# A helical minibinder on ribosomal protein uS15

A valine sits in the middle of this site, a hydrophobic side chain on a helix otherwise rich in arginine. It belongs to the target, bacterial uS15, an RNA-binding protein of the small ribosomal subunit. All structures and outcomes here are computed predictions, not measurements.

Target sequence: MSLTAETKKEVFKKHNSKEADTGTAEGQIALFTAKIAEITEHLKANKKDLASQRALVLIVGRRRRLLKYLHSKDIERYRAIIKKLNLRK

Starting binder, 92 residues: DEEEKEKKKKARQAMDTLLDKIDELMEILEENDDEEDQEKAYEKARNEIIEEVKDLSEEDRKYFIHLFKRLYKIARRRNRRERRRRRRKKND

Predicted structure:
Amino acid sequence: MSLTAETKKEVFKKHNSKEADTGTAEGQIALFTAKIAEITEHLKANKKDLASQRALVLIVGRRRRLLKYLHSKDIERYRAIIKKLNLRK
Amino acid sequence: DEEEKEKKKKARQAMDTLLDKIDELMEILEENDDEEDQEKAYEKARNEIIEEVKDLSEEDRKYFIHLFKRLYKIARRRNRRERRRRRRKKND
Repeated sequence: MSLTAETKKEVFKKHNSKEADTGTAEGQIALFTAKIAEITEHLKANKKDLASQRALVLIVGRRRRLLKYLHSKDIERYRAIIKKLNLRK
Repeated sequence: DEEEKEKKKKARQAMDTLLDKIDELMEILEENDDEEDQEKAYEKARNEIIEEVKDLSEEDRKYFIHLFKRLYKIARRRNRRERRRRRRKKND
């Protein structure tokens, strides 16, 4: 099962992520987290989809870099997004 | 049923653990360019995944272990390719 376009919109909206906020770490972290969930559901049904496996690694890496950026710039925002999205670290 | 919900919860937890391990291995790949150390870290994480999924069905156990191996190999190949690009640029 994949994340619908409507559900992706709602995740983005909840973080107040508009064009001005597309560069914000929190908005992008939330979007990548939703994409990771979508890809992992897709892979359960399509276990040999190499393109999706490569996309998963790429997106996990991009989210990691944003989390490291936020951790270095504003630890309270980092802790807030970790708690909000139920992420480790 | 409660038992079925618990099995789904365990499978979700296993996926979350798998993704966390991949994230940790990606950091090790960036920080430590010793291939033997990278492979030791991978093997340790793989054994932890095996233990995490041991109570799941045989199909799910095989799926998670296989997926973890593929994701690590993808991450390793990307890391080694990027290191080669940096080395070439620096030598120019």

That valine is the target's V57, and the binder meets it with M26 from helix 1 and with L71 and I74 from helix 3. Each trial edits the current lead, initially this starting design, and is judged against it.

## The two contacting helices

In trial 1, N79E makes the binder bind about as well as before, by prediction. Neither side chain at this helix 3 position keeps hold of the target, and a salt bridge lost elsewhere, from binder E59 to target K47, has no evident cost. N79 stays.

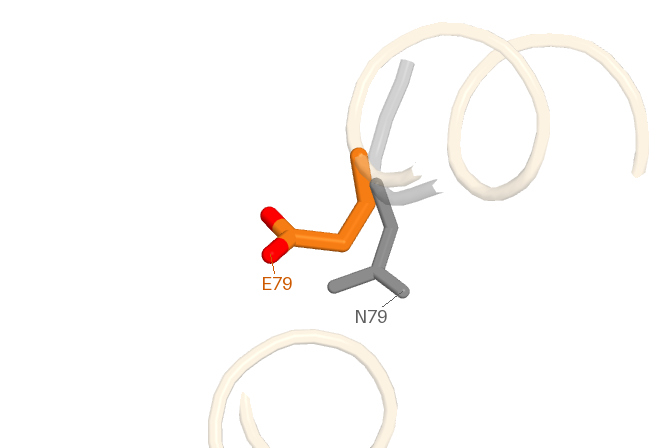
N79E, with the old side chain gray and the new one orange; target residues, blue in the close-ups, are too distant to appear here. Here and below, any dashes link polar atoms that lie close in one sampled model; the text counts only contacts that most of the models share.

Predicted affinity after M15H, trial 2, turns out lower. On helix 1, both methionine and histidine rest against target T40, so the contacts do not explain the drop. Perhaps the flexible methionine fits better than a polar ring.

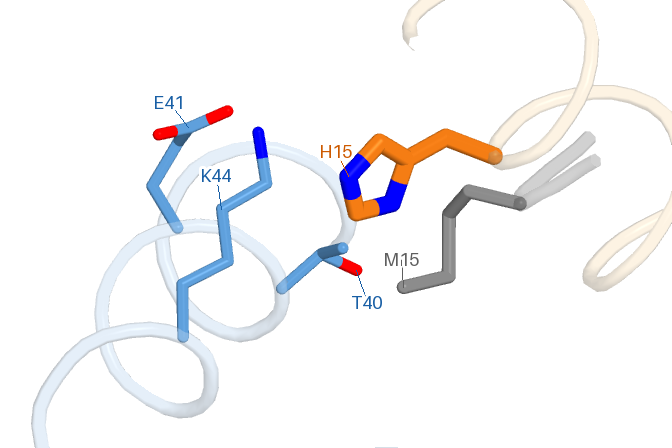
M15H beside target T40, E41 and K44.

For A75Y, trial 3, the model returns impaired binding. The alanine on helix 3 only grazes target V57, whereas tyrosine lies against it and hydrogen-bonds to target R64. Other contacts form too, but binder R12 comes near target K44, and that repulsion may offset the gains.

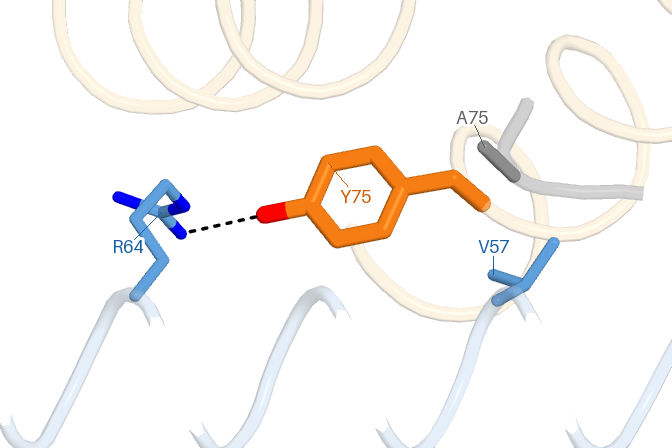
A75Y with target V57 and R64.

In trial 4, E30G/R70H/L71A makes predicted binding far worse. The binder can no longer be placed reliably, so only the old contacts can guide us: E30 pairs with target R64 and R65, R70 leans on L50 and Q53, and L71 covers Q53, L56 and V57. Losing both charge pairing and hydrophobic bulk is plausibly costly, but no single edit can be blamed.

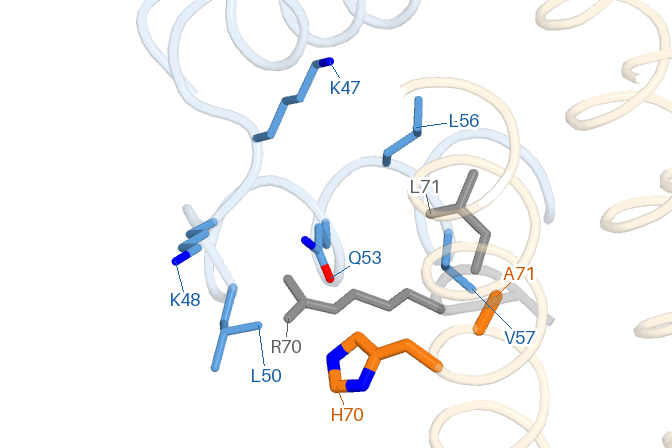
R70H and L71A with target residues including L50, Q53, L56 and V57.

## Around the target's K47

Computed affinity following E59D, trial 5, is essentially unchanged. The shorter acid on helix 3 lets go of target K47, but the binder's neighbouring D60 takes over the salt bridge, which may compensate. The starting design remains the current lead.

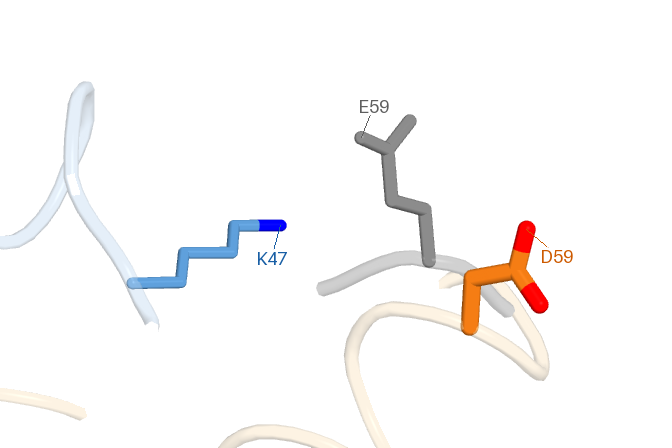
E59D near target K47.

The model gives improved binding for I22L/E27D/Y63F, trial 6. On helix 1, L22 brushes target V60, where isoleucine has no lasting contact, and D27 forms salt bridges with target R64 and K68, which glutamate hardly engages. On helix 3, tyrosine lies against target K47 alone, while phenylalanine also reaches L43 and K44. Without its hydroxyl, the ring may settle more easily among the leucine and the lysines' hydrocarbon stems. The credit cannot be divided, and all three edits pass into the current lead.

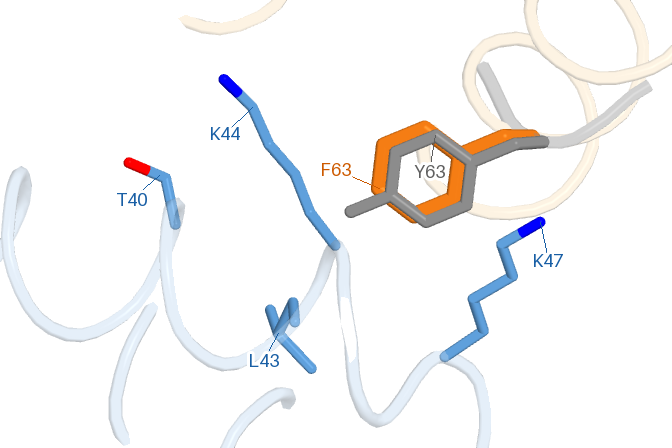
Y63F with target T40, L43, K44 and K47.

## The surface around L56, V57 and V60

In trial 7, M26Q makes the modelled binding far weaker. Methionine spreads across target V57, V60, G61 and R64, whereas glutamine only skims them. Glycine leaves a hollow on a helix surface, and one flanked by valines probably suits a thioether much better than an amide that needs hydrogen-bond partners.

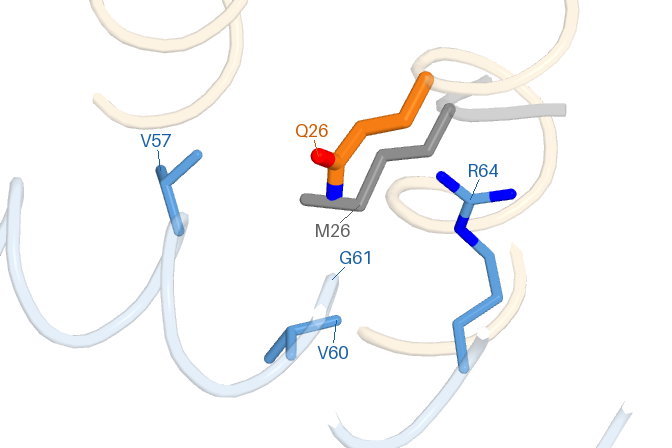
M26Q facing target V57, V60, G61 and R64.

Expected affinity after I74R, trial 8, comes out far lower. Isoleucine sits against target Q53, R54 and V57. Arginine keeps R54 and V57 but loses Q53 and puts its positive charge beside that of R54, while binder M26 slips off target G61. Repulsion and poorer packing could both contribute.

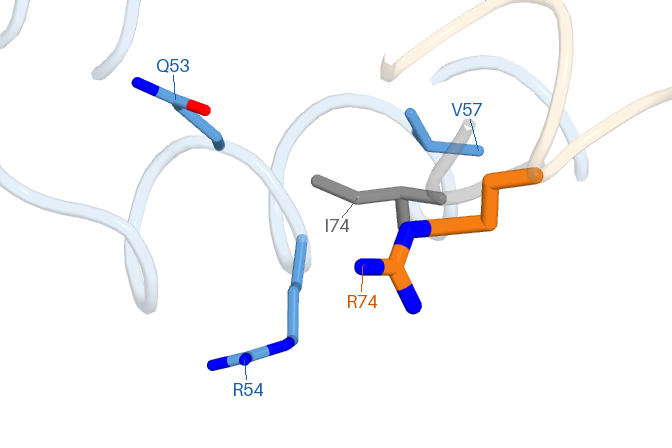
I74R with target Q53, R54 and V57.

For L19E, trial 9, the prediction is severely impaired binding. In the current lead this helix 1 leucine contacts target T40 and L56, and glutamate leaves both for I36. Binder L22 settles more firmly on target V60, but that apparently cannot make up for putting a charge in a nonpolar seat.

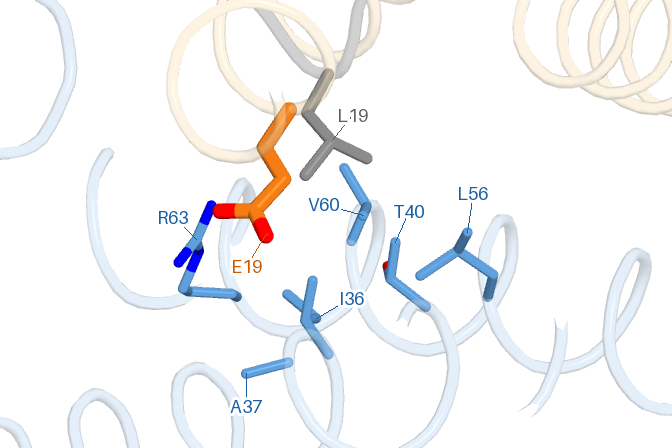
L19E among target residues including I36, T40 and L56.

## The rim, from R88 to K47 and L58

In trial 10, D23E makes the binder bind better in the model. Aspartate on helix 1 already pairs with R88, in a target loop. Glutamate keeps that salt bridge, adds one to target R63 and lies against V60. Since the charge is the same, the extra methylene's reach is the likely reason. D23E joins the current lead.

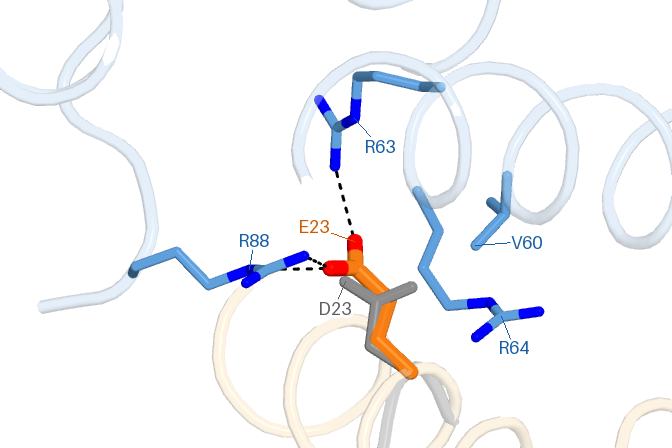
D23E with target V60, R63, R64 and R88.

Predicted affinity following Q13E, trial 11, turns out much the same. Glutamine on helix 1 has no stable partner, and glutamate just grazes target R88. That arginine picks up binder D16, T17 and D20 but gives up its salt bridge to E23, which looks like an even trade. The edit is not kept.

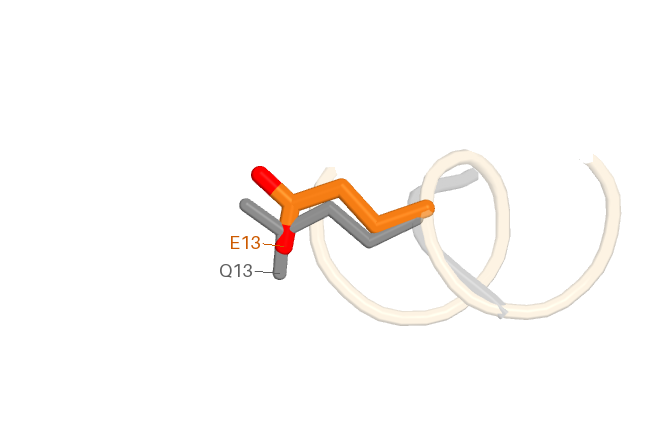
Q13E, with no target residue near enough to be drawn.

The model reports impaired binding for D20E/F63D/R70H, trial 12. D63 gains a salt bridge to target K47 but lacks the ring's contacts with L43 and K44. E20 loses a faint touch on target R88, and H70 scarcely reaches target Q53, where arginine rests. The missing ring is a reasonable suspect, though it is not tested alone.

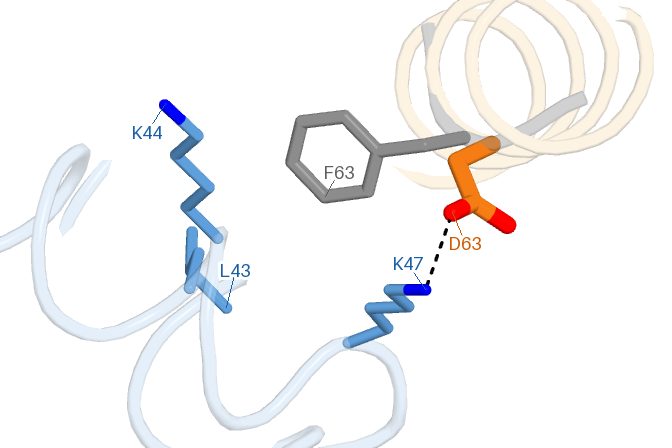
F63D beside target L43, K44 and K47.

In trial 13, R78L makes no real difference to predicted binding. Arginine on helix 3 only brushes target V57 and L58, while leucine sits properly on L58. Binder R81 also approaches the like-charged target R54, possibly cancelling any benefit. R78 stays.

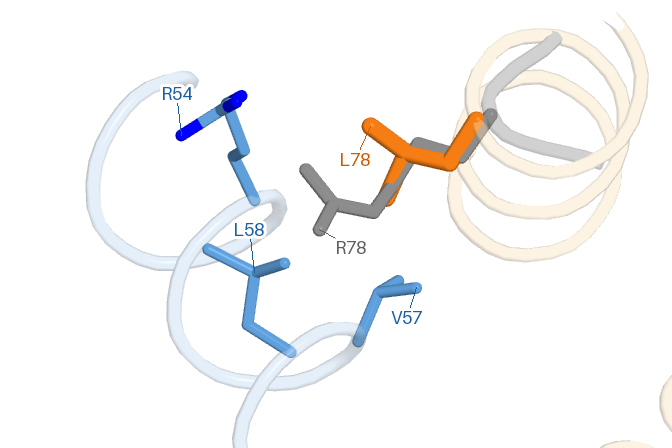
R78L with target R54, V57 and L58.

Computed affinity after D27N/R70L/R78E, trial 14, is far lower. N27 exchanges the salt bridges to target R64 and K68 for a hydrogen bond to R64. L70 keeps the contact with target Q53, and E78, closer in than arginine, pairs with R54 and rests on L58. Neutralising position 27 is the clearest loss, but with three edits together its role remains an inference.

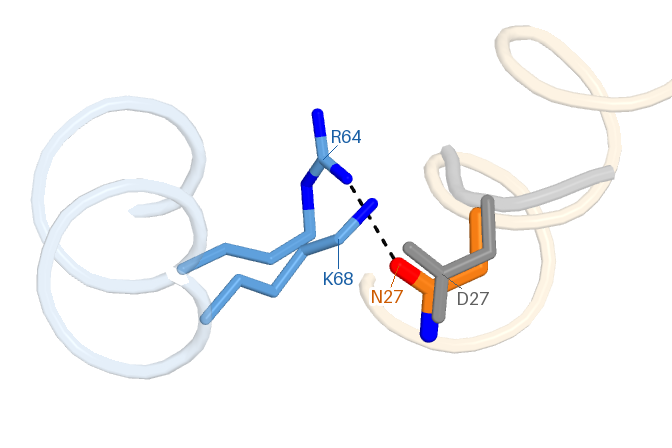
D27N facing target R64 and K68.

## Along helix 1 and across to helix 3

In trial 15, D20P makes predicted binding far worse. Both residues only graze target R88, and binder E23 even gains a contact with target R64, so the contacts offer no explanation. Proline lacks the backbone NH that a helix uses for hydrogen bonding, and it may distort helix 1 right beside L19.

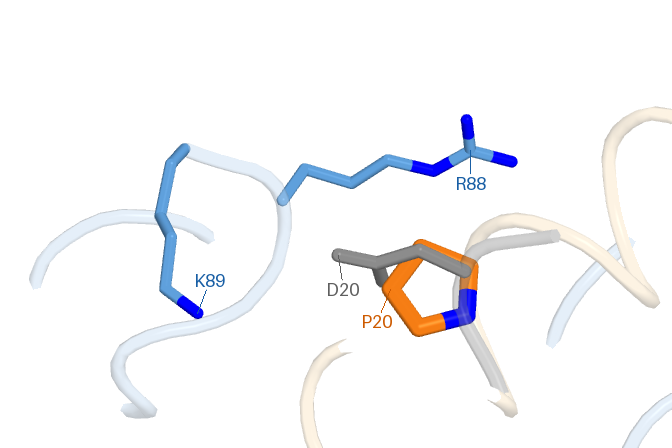
D20P near target R88 and K89.

Modelled affinity following D16Q/F63I/R70H, trial 16, turns out lower. Position 16 has no steady partner either way, I63 keeps target K47 but loses L43 and K44, and H70 again hardly reaches Q53. Binder M15 and L19 gain contacts with target K44 and T40, respectively, but the salt bridges from E23 to target R88 and from E59 to K47 disappear. As in trial 12, losing the ring cannot be separated from R70H.

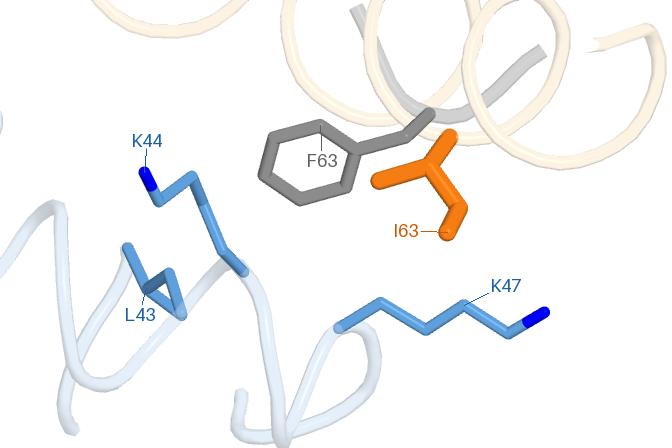
F63I with target L43, K44 and K47.

For I74W, trial 17, the model returns greatly impaired binding. Tryptophan stays against target R54 and V57 but loses Q53, just as arginine does. Because this replacement is uncharged, the two results together suggest that size and shape matter here.

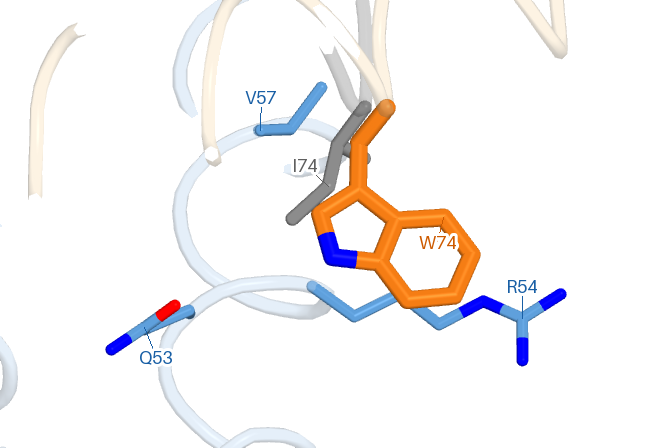
I74W with target Q53, R54 and V57.

## The whole interface

The best design carries I22L/D23E/E27D/Y63F, from trials 6 and 10. It is predicted to bind far better than the start, and its interface is modelled with confidence.

Final sequence: DEEEKEKKKKARQAMDTLLDKLEELMDILEENDDEEDQEKAYEKARNEIIEEVKDLSEEDRKFFIHLFKRLYKIARRRNRRERRRRRRKKND

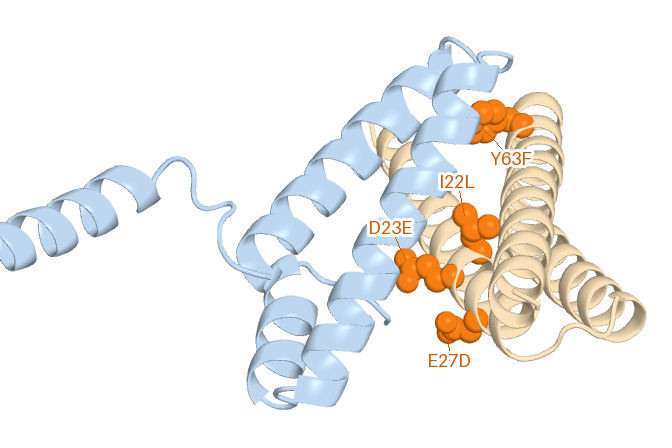
The final complex, with the target pale blue, the binder pale orange and the side chains that differ from the start as orange spheres.

The predictions favour a nonpolar centre over target L56, V57, V60 and G61, supplied by binder L19, M26, L71 and I74. Single edits support leucine at 19, methionine at 26 and a compact isoleucine at 74, while the case for L71 rests on its contacts and one combined trial. Beside this centre, they favour methionine at 15 against target T40 and, on evidence from combined edits only, phenylalanine at 63 across target L43, K44 and K47.

Along the target's basic edge, they favour acids of suitable length: binder E23 for R63 and R88, and D27 and E30 for R64 and K68. Placement seems to count for more than net charge, since extra acids at binder positions 13 and 79 bring no predicted gain. The things to avoid are polar or charged side chains in the centre, bulky ones at 74 or 75, proline within helix 1, and probably any loss of the acids facing the target's R64 and K68.